The target is the T9SS C-terminal target domain-containing protein from Ignavibacteriales.

Target sequence: MFIDDIELSMDVSSDVRDDVNINSFELKQNYPNPFNPSTVISYSIPQNAFVTLKVYNILGNEVSTLVNEQKAAGNYSVTFNASQLSTGIYFYTLQSGNYSETKKLILMK

Starting minibinder: SPPPPPFSKEELEELLEDLEETMEEFEELGLEEFKKMFGDESPEEAKIIYERLLTALKEAIEIVKERLAA

Here is the predicted structure of the unmutated complex.
Amino acid sequence: MFIDDIELSMDVSSDVRDDVNINSFELKQNYPNPFNPSTVISYSIPQNAFVTLKVYNILGNEVSTLVNEQKAAGNYSVTFNASQLSTGIYFYTLQSGNYSETKKLILMK
Amino acid sequence: SPPPPPFSKEELEELLEDLEETMEEFEELGLEEFKKMFGDESPEEAKIIYERLLTALKEAIEIVKERLAA
Repeated sequence: MFIDDIELSMDVSSDVRDDVNINSFELKQNYPNPFNPSTVISYSIPQNAFVTLKVYNILGNEVSTLVNEQKAAGNYSVTFNASQLSTGIYFYTLQSGNYSETKKLILMK
Repeated sequence: SPPPPPFSKEELEELLEDLEETMEEFEELGLEEFKKMFGDESPEEAKIIYERLLTALKEAIEIVKERLAA
């Protein structure tokens, strides 16, 4: 269970940029989820880095590579088209250096 | 032979917990509330999608458990 505790530590200063995406890697849950056959995966890169975003089936076999390149700091989105895949659960992993985060996709065709 | 799966045992445990929570959430939600959130066409299609969703989650849970036991 992951709890966002920003309510307790939230700073009330007026114009501090909470564009926190520039301070850390972040992998967002795809939307829509469930999806058919396309979904959008959003993520954030805090500094210039080599980044991969890959999709795996539940057996751990890679079924798609969505990102495999050097990326500048910023907020990004990529469309995943799963028209050639079967209904089921998949995992997608954002990785760069020591950072790695995985979330699930629910494909309902 | 193919390389080992990319996910560590710790990552698989986290994914399993997330899958089980999602399964429980959809089961607790039920078909009627699911239709309000995800069924945007017809009640018949919403029921089919709901049942397939639960089946897919159950299958994924079983596979991840098998990988953890391996």

All structures and binding effects here are computed predictions, not experimental findings.

## Candidate 1

Given glutamate 32 to alanine and isoleucine 63 to threonine, the binder is predicted to bind better. Ala32, in helix 2, has no lasting target contact, and neither does the glutamate. In helix 3, the smaller, more polar Thr63 still rests on target Ile58, while binder Ile49 gains contact with target Met108. That extra packing may help, though neither mutation can be credited alone. This becomes the baseline.

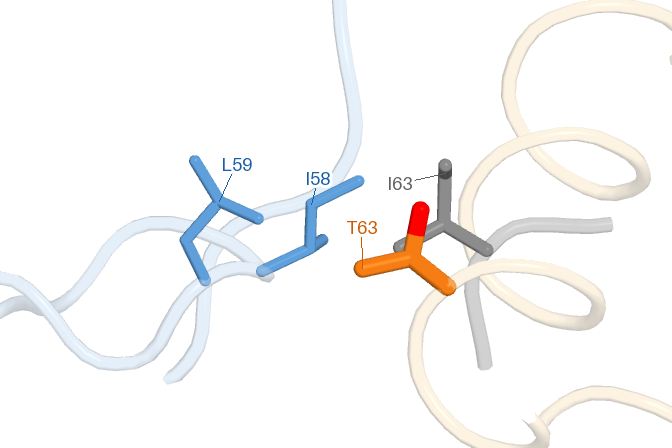
Isoleucine 63 to threonine beside target Ile58 and Leu59, with the old side chain gray, the new one orange and the target blue. In every panel, a dashed line is a polar contact in that particular model; the text counts only contacts that most of the models share.

## Candidate 2

With leucine 12 to tryptophan and phenylalanine 26 to tyrosine, both in helix 1, predicted affinity improves. Leu12 makes no consistent contact, but the broad tryptophan ring reaches target Leu59, Gly60 and Phe91, plausibly burying more nonpolar surface. Tyr26 remains peripheral, brushing target Pro34.

The binder shifts: its Arg67 moves a hydrogen bond from the target's Ile58 backbone to that of Leu59, and its Ile49 and Val64 lose their packing. Both mutations join the baseline.

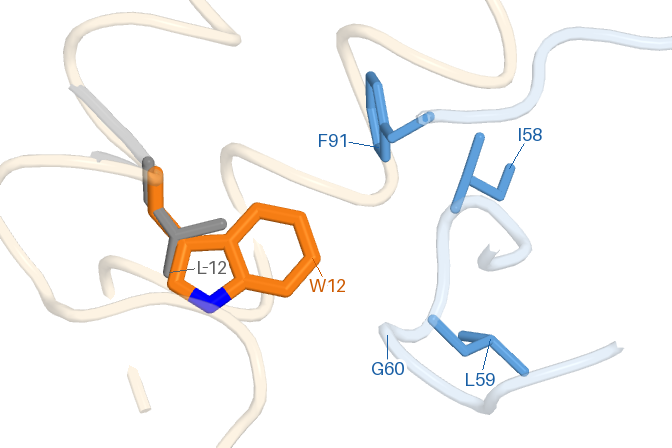
Leucine 12 to tryptophan with target Ile58, Leu59, Gly60 and Phe91.

## Candidate 3

Carrying proline 4 to methionine and isoleucine 49 to methionine, the design is modelled as a stronger binder. Position 4, in the N-terminal loop, has no stable contact either way, and position 49, in helix 3, still only grazes target Met108. The contacts don't explain the gain. Both mutations are kept.

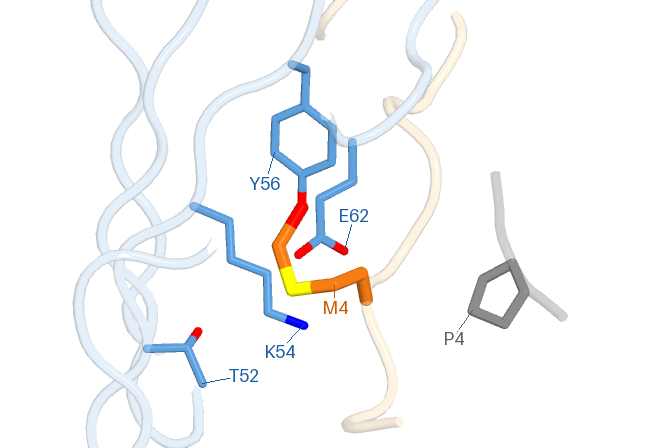
Proline 4 to methionine near target Thr52, Lys54, Tyr56 and Glu62, with the old binder superimposed on the new pose.

## Candidate 4

Against the baseline, glutamate 11 to phenylalanine with threonine 22 to serine loses on predicted binding. In helix 1, Glu11 only skims target Ser100, whereas Phe11 lies on target Phe91 and Thr102. But the binder shifts, and its Phe7 and Leu15 lose Thr102, suggesting that the ring displaces existing contacts. Ser22 keeps the hydrogen bond to target Lys104 but, lacking threonine's methyl, loses the packing. The baseline stays.

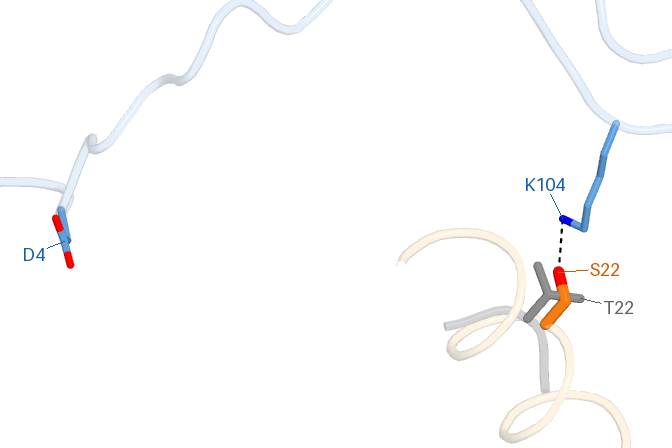
Threonine 22 to serine with target Asp4 and Lys104.

## Candidate 5

Glutamate 11 to phenylalanine with leucine 57 to tyrosine is expected to lower affinity sharply. Phe11 settles as before, and binder Phe7 and Leu15 again lose target Thr102, which points to the shared mutation. Tyr57, in helix 3, retains leucine's contact with target Ile89, but its bulk and hydroxyl may suit that greasy spot poorly. Neither is kept.

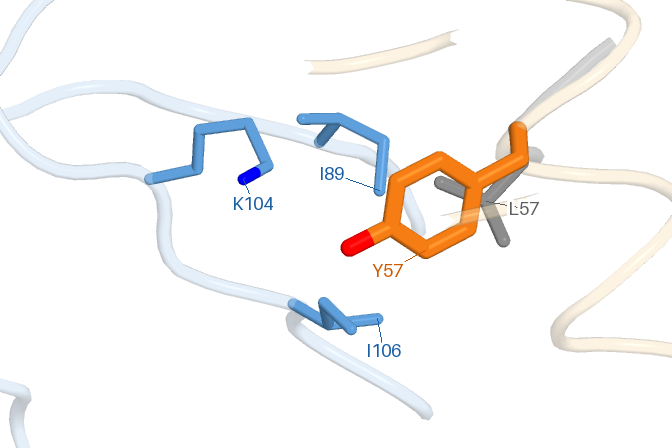
Leucine 57 to tyrosine with target Ile89, Lys104 and Ile106.

## Candidate 6

If helix 3 receives leucine 53 to methionine and alanine 60 to valine, binding is predicted to be much worse. Leu53 touches target Ile106 and Met108, while methionine holds only Met108. Val60 still meets target Ile58 and Ile89, but its extra bulk may push the helix away. The pose changes, separating binder Trp12 from target Gly60 and binder Leu19 from Ile89. Both mutations are dropped.

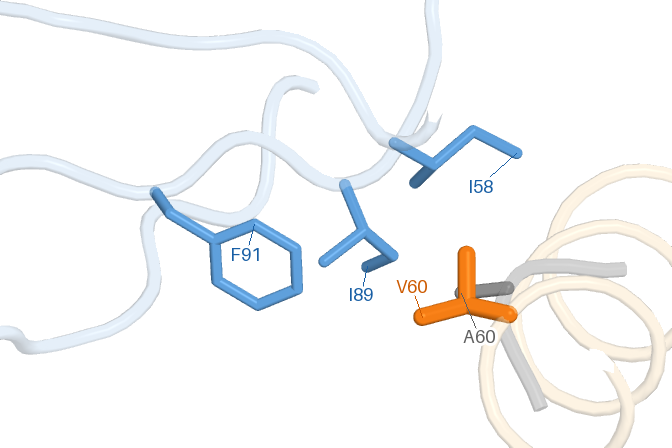
Alanine 60 to valine with target Ile58, Ile89 and Phe91.

## Candidate 7

With leucine 19 to glutamate and arginine 67 to isoleucine, predicted affinity falls steeply. No reliable pose emerges, so only the old contacts offer clues. Leu19, in helix 1, lies against target Ile89 and Lys104, where a carboxylate could be costly to bury despite the nearby lysine. Isoleucine cannot replace Arg67's side-chain hydrogen bond to the target's Leu59 backbone. The baseline stands.

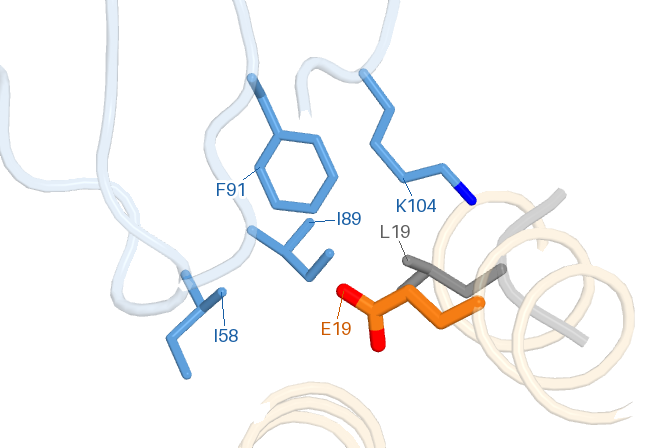
Leucine 19 to glutamate with target Ile58, Ile89, Phe91 and Lys104.

## Candidate 8

Carrying proline 3 to glutamine and threonine 63 to leucine, the design is expected to be a far weaker binder. Loop position 3 has no lasting contact before or after. Leu63 keeps threonine's contact with target Ile58, while binder Leu19 loses target Ile89. Position 63 may prefer a compact side chain, but these small changes hardly explain so large a drop. Neither is retained.

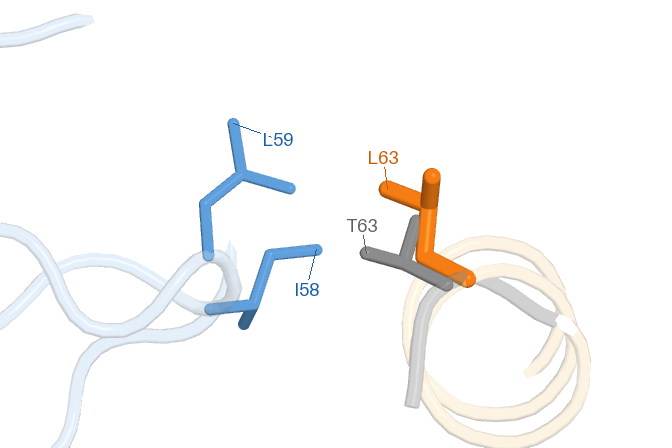
Threonine 63 to leucine beside target Ile58 and Leu59.

## Candidate 9

Against the baseline, tryptophan 12 to leucine with aspartate 18 to glutamate loses heavily on computed binding. Leu12 gives up tryptophan's hold on target Leu59, Gly60 and Phe91. Glu18, in helix 1, keeps the charge but loses the salt bridge to target Lys104, perhaps because it is too long. A new hydrogen bond from binder Glu11 to target Ser100 apparently cannot compensate. The baseline is unchanged.

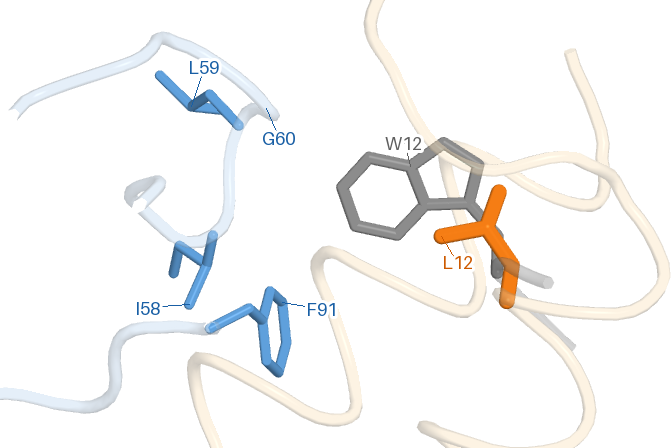
Tryptophan 12 to leucine with target Ile58, Leu59, Gly60 and Phe91.

## Candidate 10

Leucine 15 to arginine with arginine 52 to lysine is expected to reduce affinity greatly. Arg15, in helix 1, still covers target Phe91 and Thr102 and adds a hydrogen bond to Thr102. Lys52, in helix 3, preserves the bond to the target's Lys109 backbone and adds contact with Met108. The contacts look richer, so the cost may lie in burying a charge against Phe91. Both are discarded.

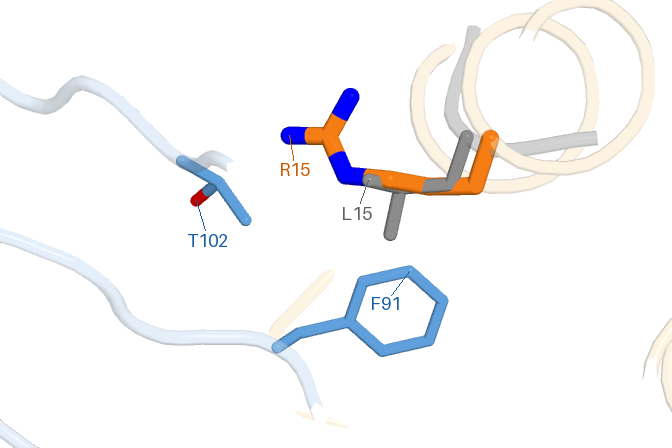
Leucine 15 to arginine with target Phe91 and Thr102.

## Candidate 11

If helix 1 gets leucine 15 to isoleucine and glutamate 25 to arginine, the binder is predicted to bind worse. Ile15, branched closer to the backbone, keeps target Phe91 but loses Thr102, and binder Leu19 slips off target Ile89. Glu25 only brushes target Ile3, whereas Arg25 approaches target Lys104 and may repel it. The baseline holds.

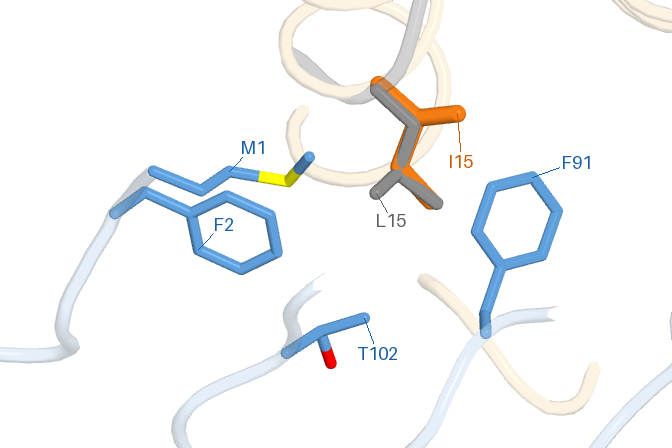
Leucine 15 to isoleucine with target Met1, Phe2, Phe91 and Thr102.

## Candidate 12

With leucine 15 to methionine and leucine 57 to alanine, modelled affinity is greatly diminished. Met15 preserves the contacts with target Phe91 and Thr102, but binder Phe7 and Trp12 both lose Phe91. Ala57 scarcely reaches target Ile89, probably leaving a gap that leucine fills. Neither goes forward.

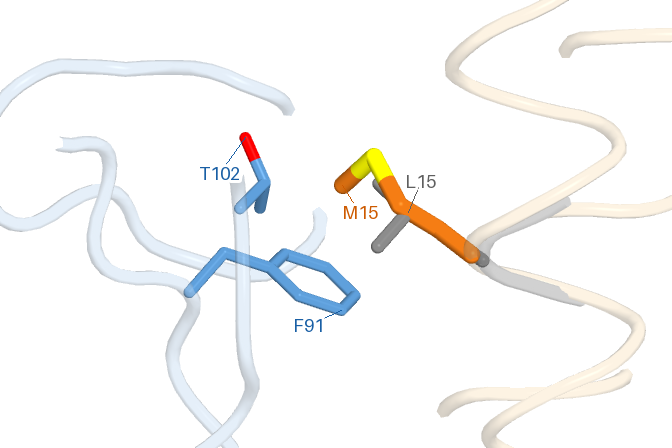
Leucine 15 to methionine with target Phe91 and Thr102.

## Candidate 13

Carrying phenylalanine 7 to arginine and glutamate 25 to arginine, the design is predicted to bind far more weakly. Phe7, in the N-terminal loop, nestles against target Tyr56, Phe91 and Thr102, whereas neither arginine makes a lasting contact. As the pose shifts, binder Ser1, Pro2 and Met4 move onto this patch, but binder Trp12 and Leu15 lose contacts. Removing an aromatic anchor is the likely cause. Both are dropped.

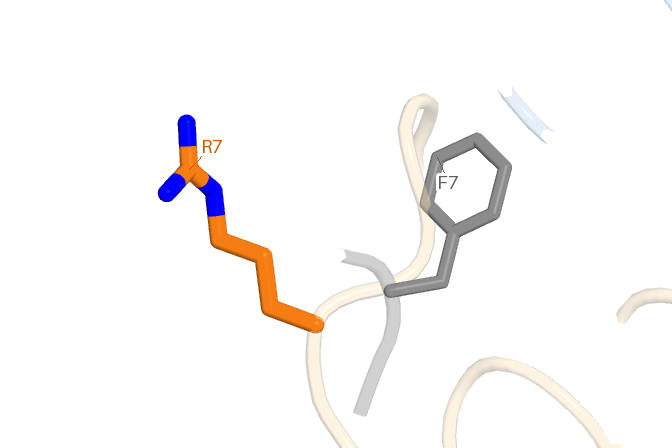
Phenylalanine 7 to arginine, with the old binder superimposed on the new pose and no target residue near enough to draw.

## Candidate 14

Against the baseline, tryptophan 12 to phenylalanine with glutamate 59 to aspartate loses badly on predicted binding. Phe12 fails to hold target Leu59, Gly60 and Phe91, while binder position 59, in helix 3, merely grazes target Ile58 either way. Since leucine also misses this patch, tryptophan's reach seems to matter more than aromaticity alone. The baseline remains.

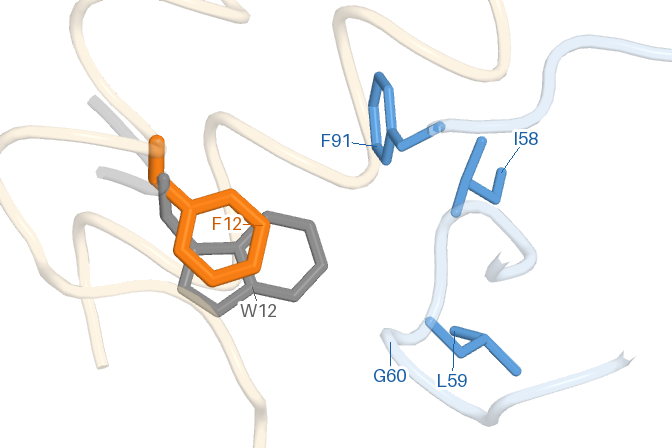
Tryptophan 12 to phenylalanine with target Ile58, Leu59, Gly60 and Phe91.

## Candidate 15

Tyrosine 26 to leucine with phenylalanine 38 to valine is expected to lower affinity. Position 26 trades glancing contacts with target Pro34 and Ile106 for one with Ile3. In the loop after helix 2, Val38 meets target Leu8 instead of Pro34, and binder Leu19 loses target Ile89. Aromatic rings pack well against proline, so losing them may matter. Neither mutation is kept.

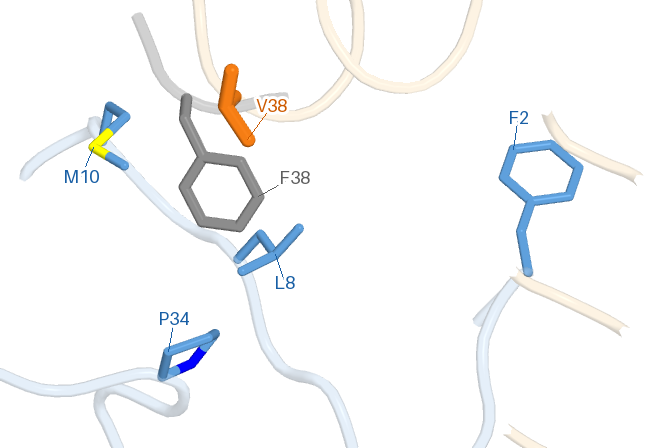
Phenylalanine 38 to valine with target Phe2, Leu8, Met10 and Pro34.

## Candidate 16

Given leucine 15 to isoleucine and leucine 19 to asparagine, the binder is predicted to bind much worse. No trustworthy pose is found. The leucines cover target Phe91, Thr102, Ile89 and Lys104. Isoleucine 15 still allows a pose in candidate 11, so suspicion falls on polar Asn19, echoing Glu19 in candidate 7. Both are rejected.

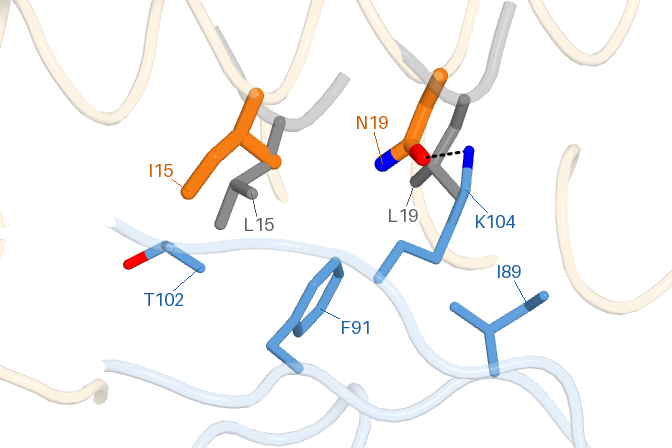
Leucine 19 to asparagine and leucine 15 to isoleucine with target Ile89, Phe91, Thr102 and Lys104.

## What the target wants

The best design is candidate 3, which carries the mutations of the first three candidates. It has a confidently modelled interface and is predicted to bind far better than the start.

Final sequence: SPPMPPFSKEEWEELLEDLEETMEEYEELGLAEFKKMFGDESPEEAKIMYERLLTALKEAIETVKERLAA

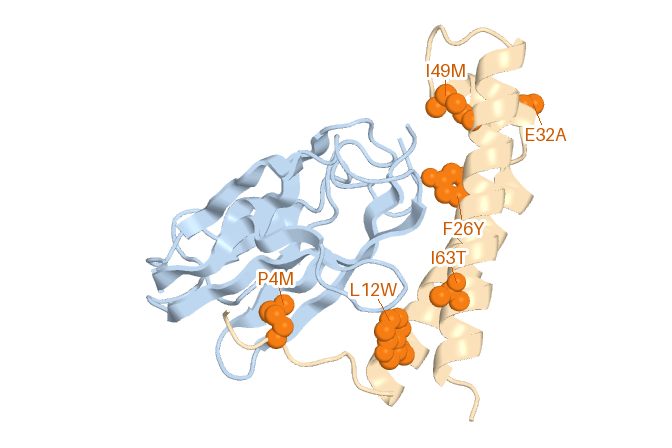
The final complex, with the target pale blue, the binder pale orange and side chains that differ from the start as orange spheres.

Because mutations come in pairs, individual preferences are inferences. The predictions favor close nonpolar packing around target Phe91 and Ile89, supplied by binder Phe7, a far-reaching Trp12 and leucines at 15, 19 and 57. They also favor compact binder Ala60 and Thr63 against target Ile58, binder Leu53 across target Ile106 and Met108, and binder Phe38 on target Pro34.

The favored polar contacts are from binder Asp18 and Thr22 to target Lys104, and from binder Arg52 and Arg67 to the target backbone at Lys109 and Leu59. On the binder, the predictions argue against charged or polar residues at 7, 15 and 19, smaller side chains at 12, added bulk at 11 and 60, and positive charge near target Lys104.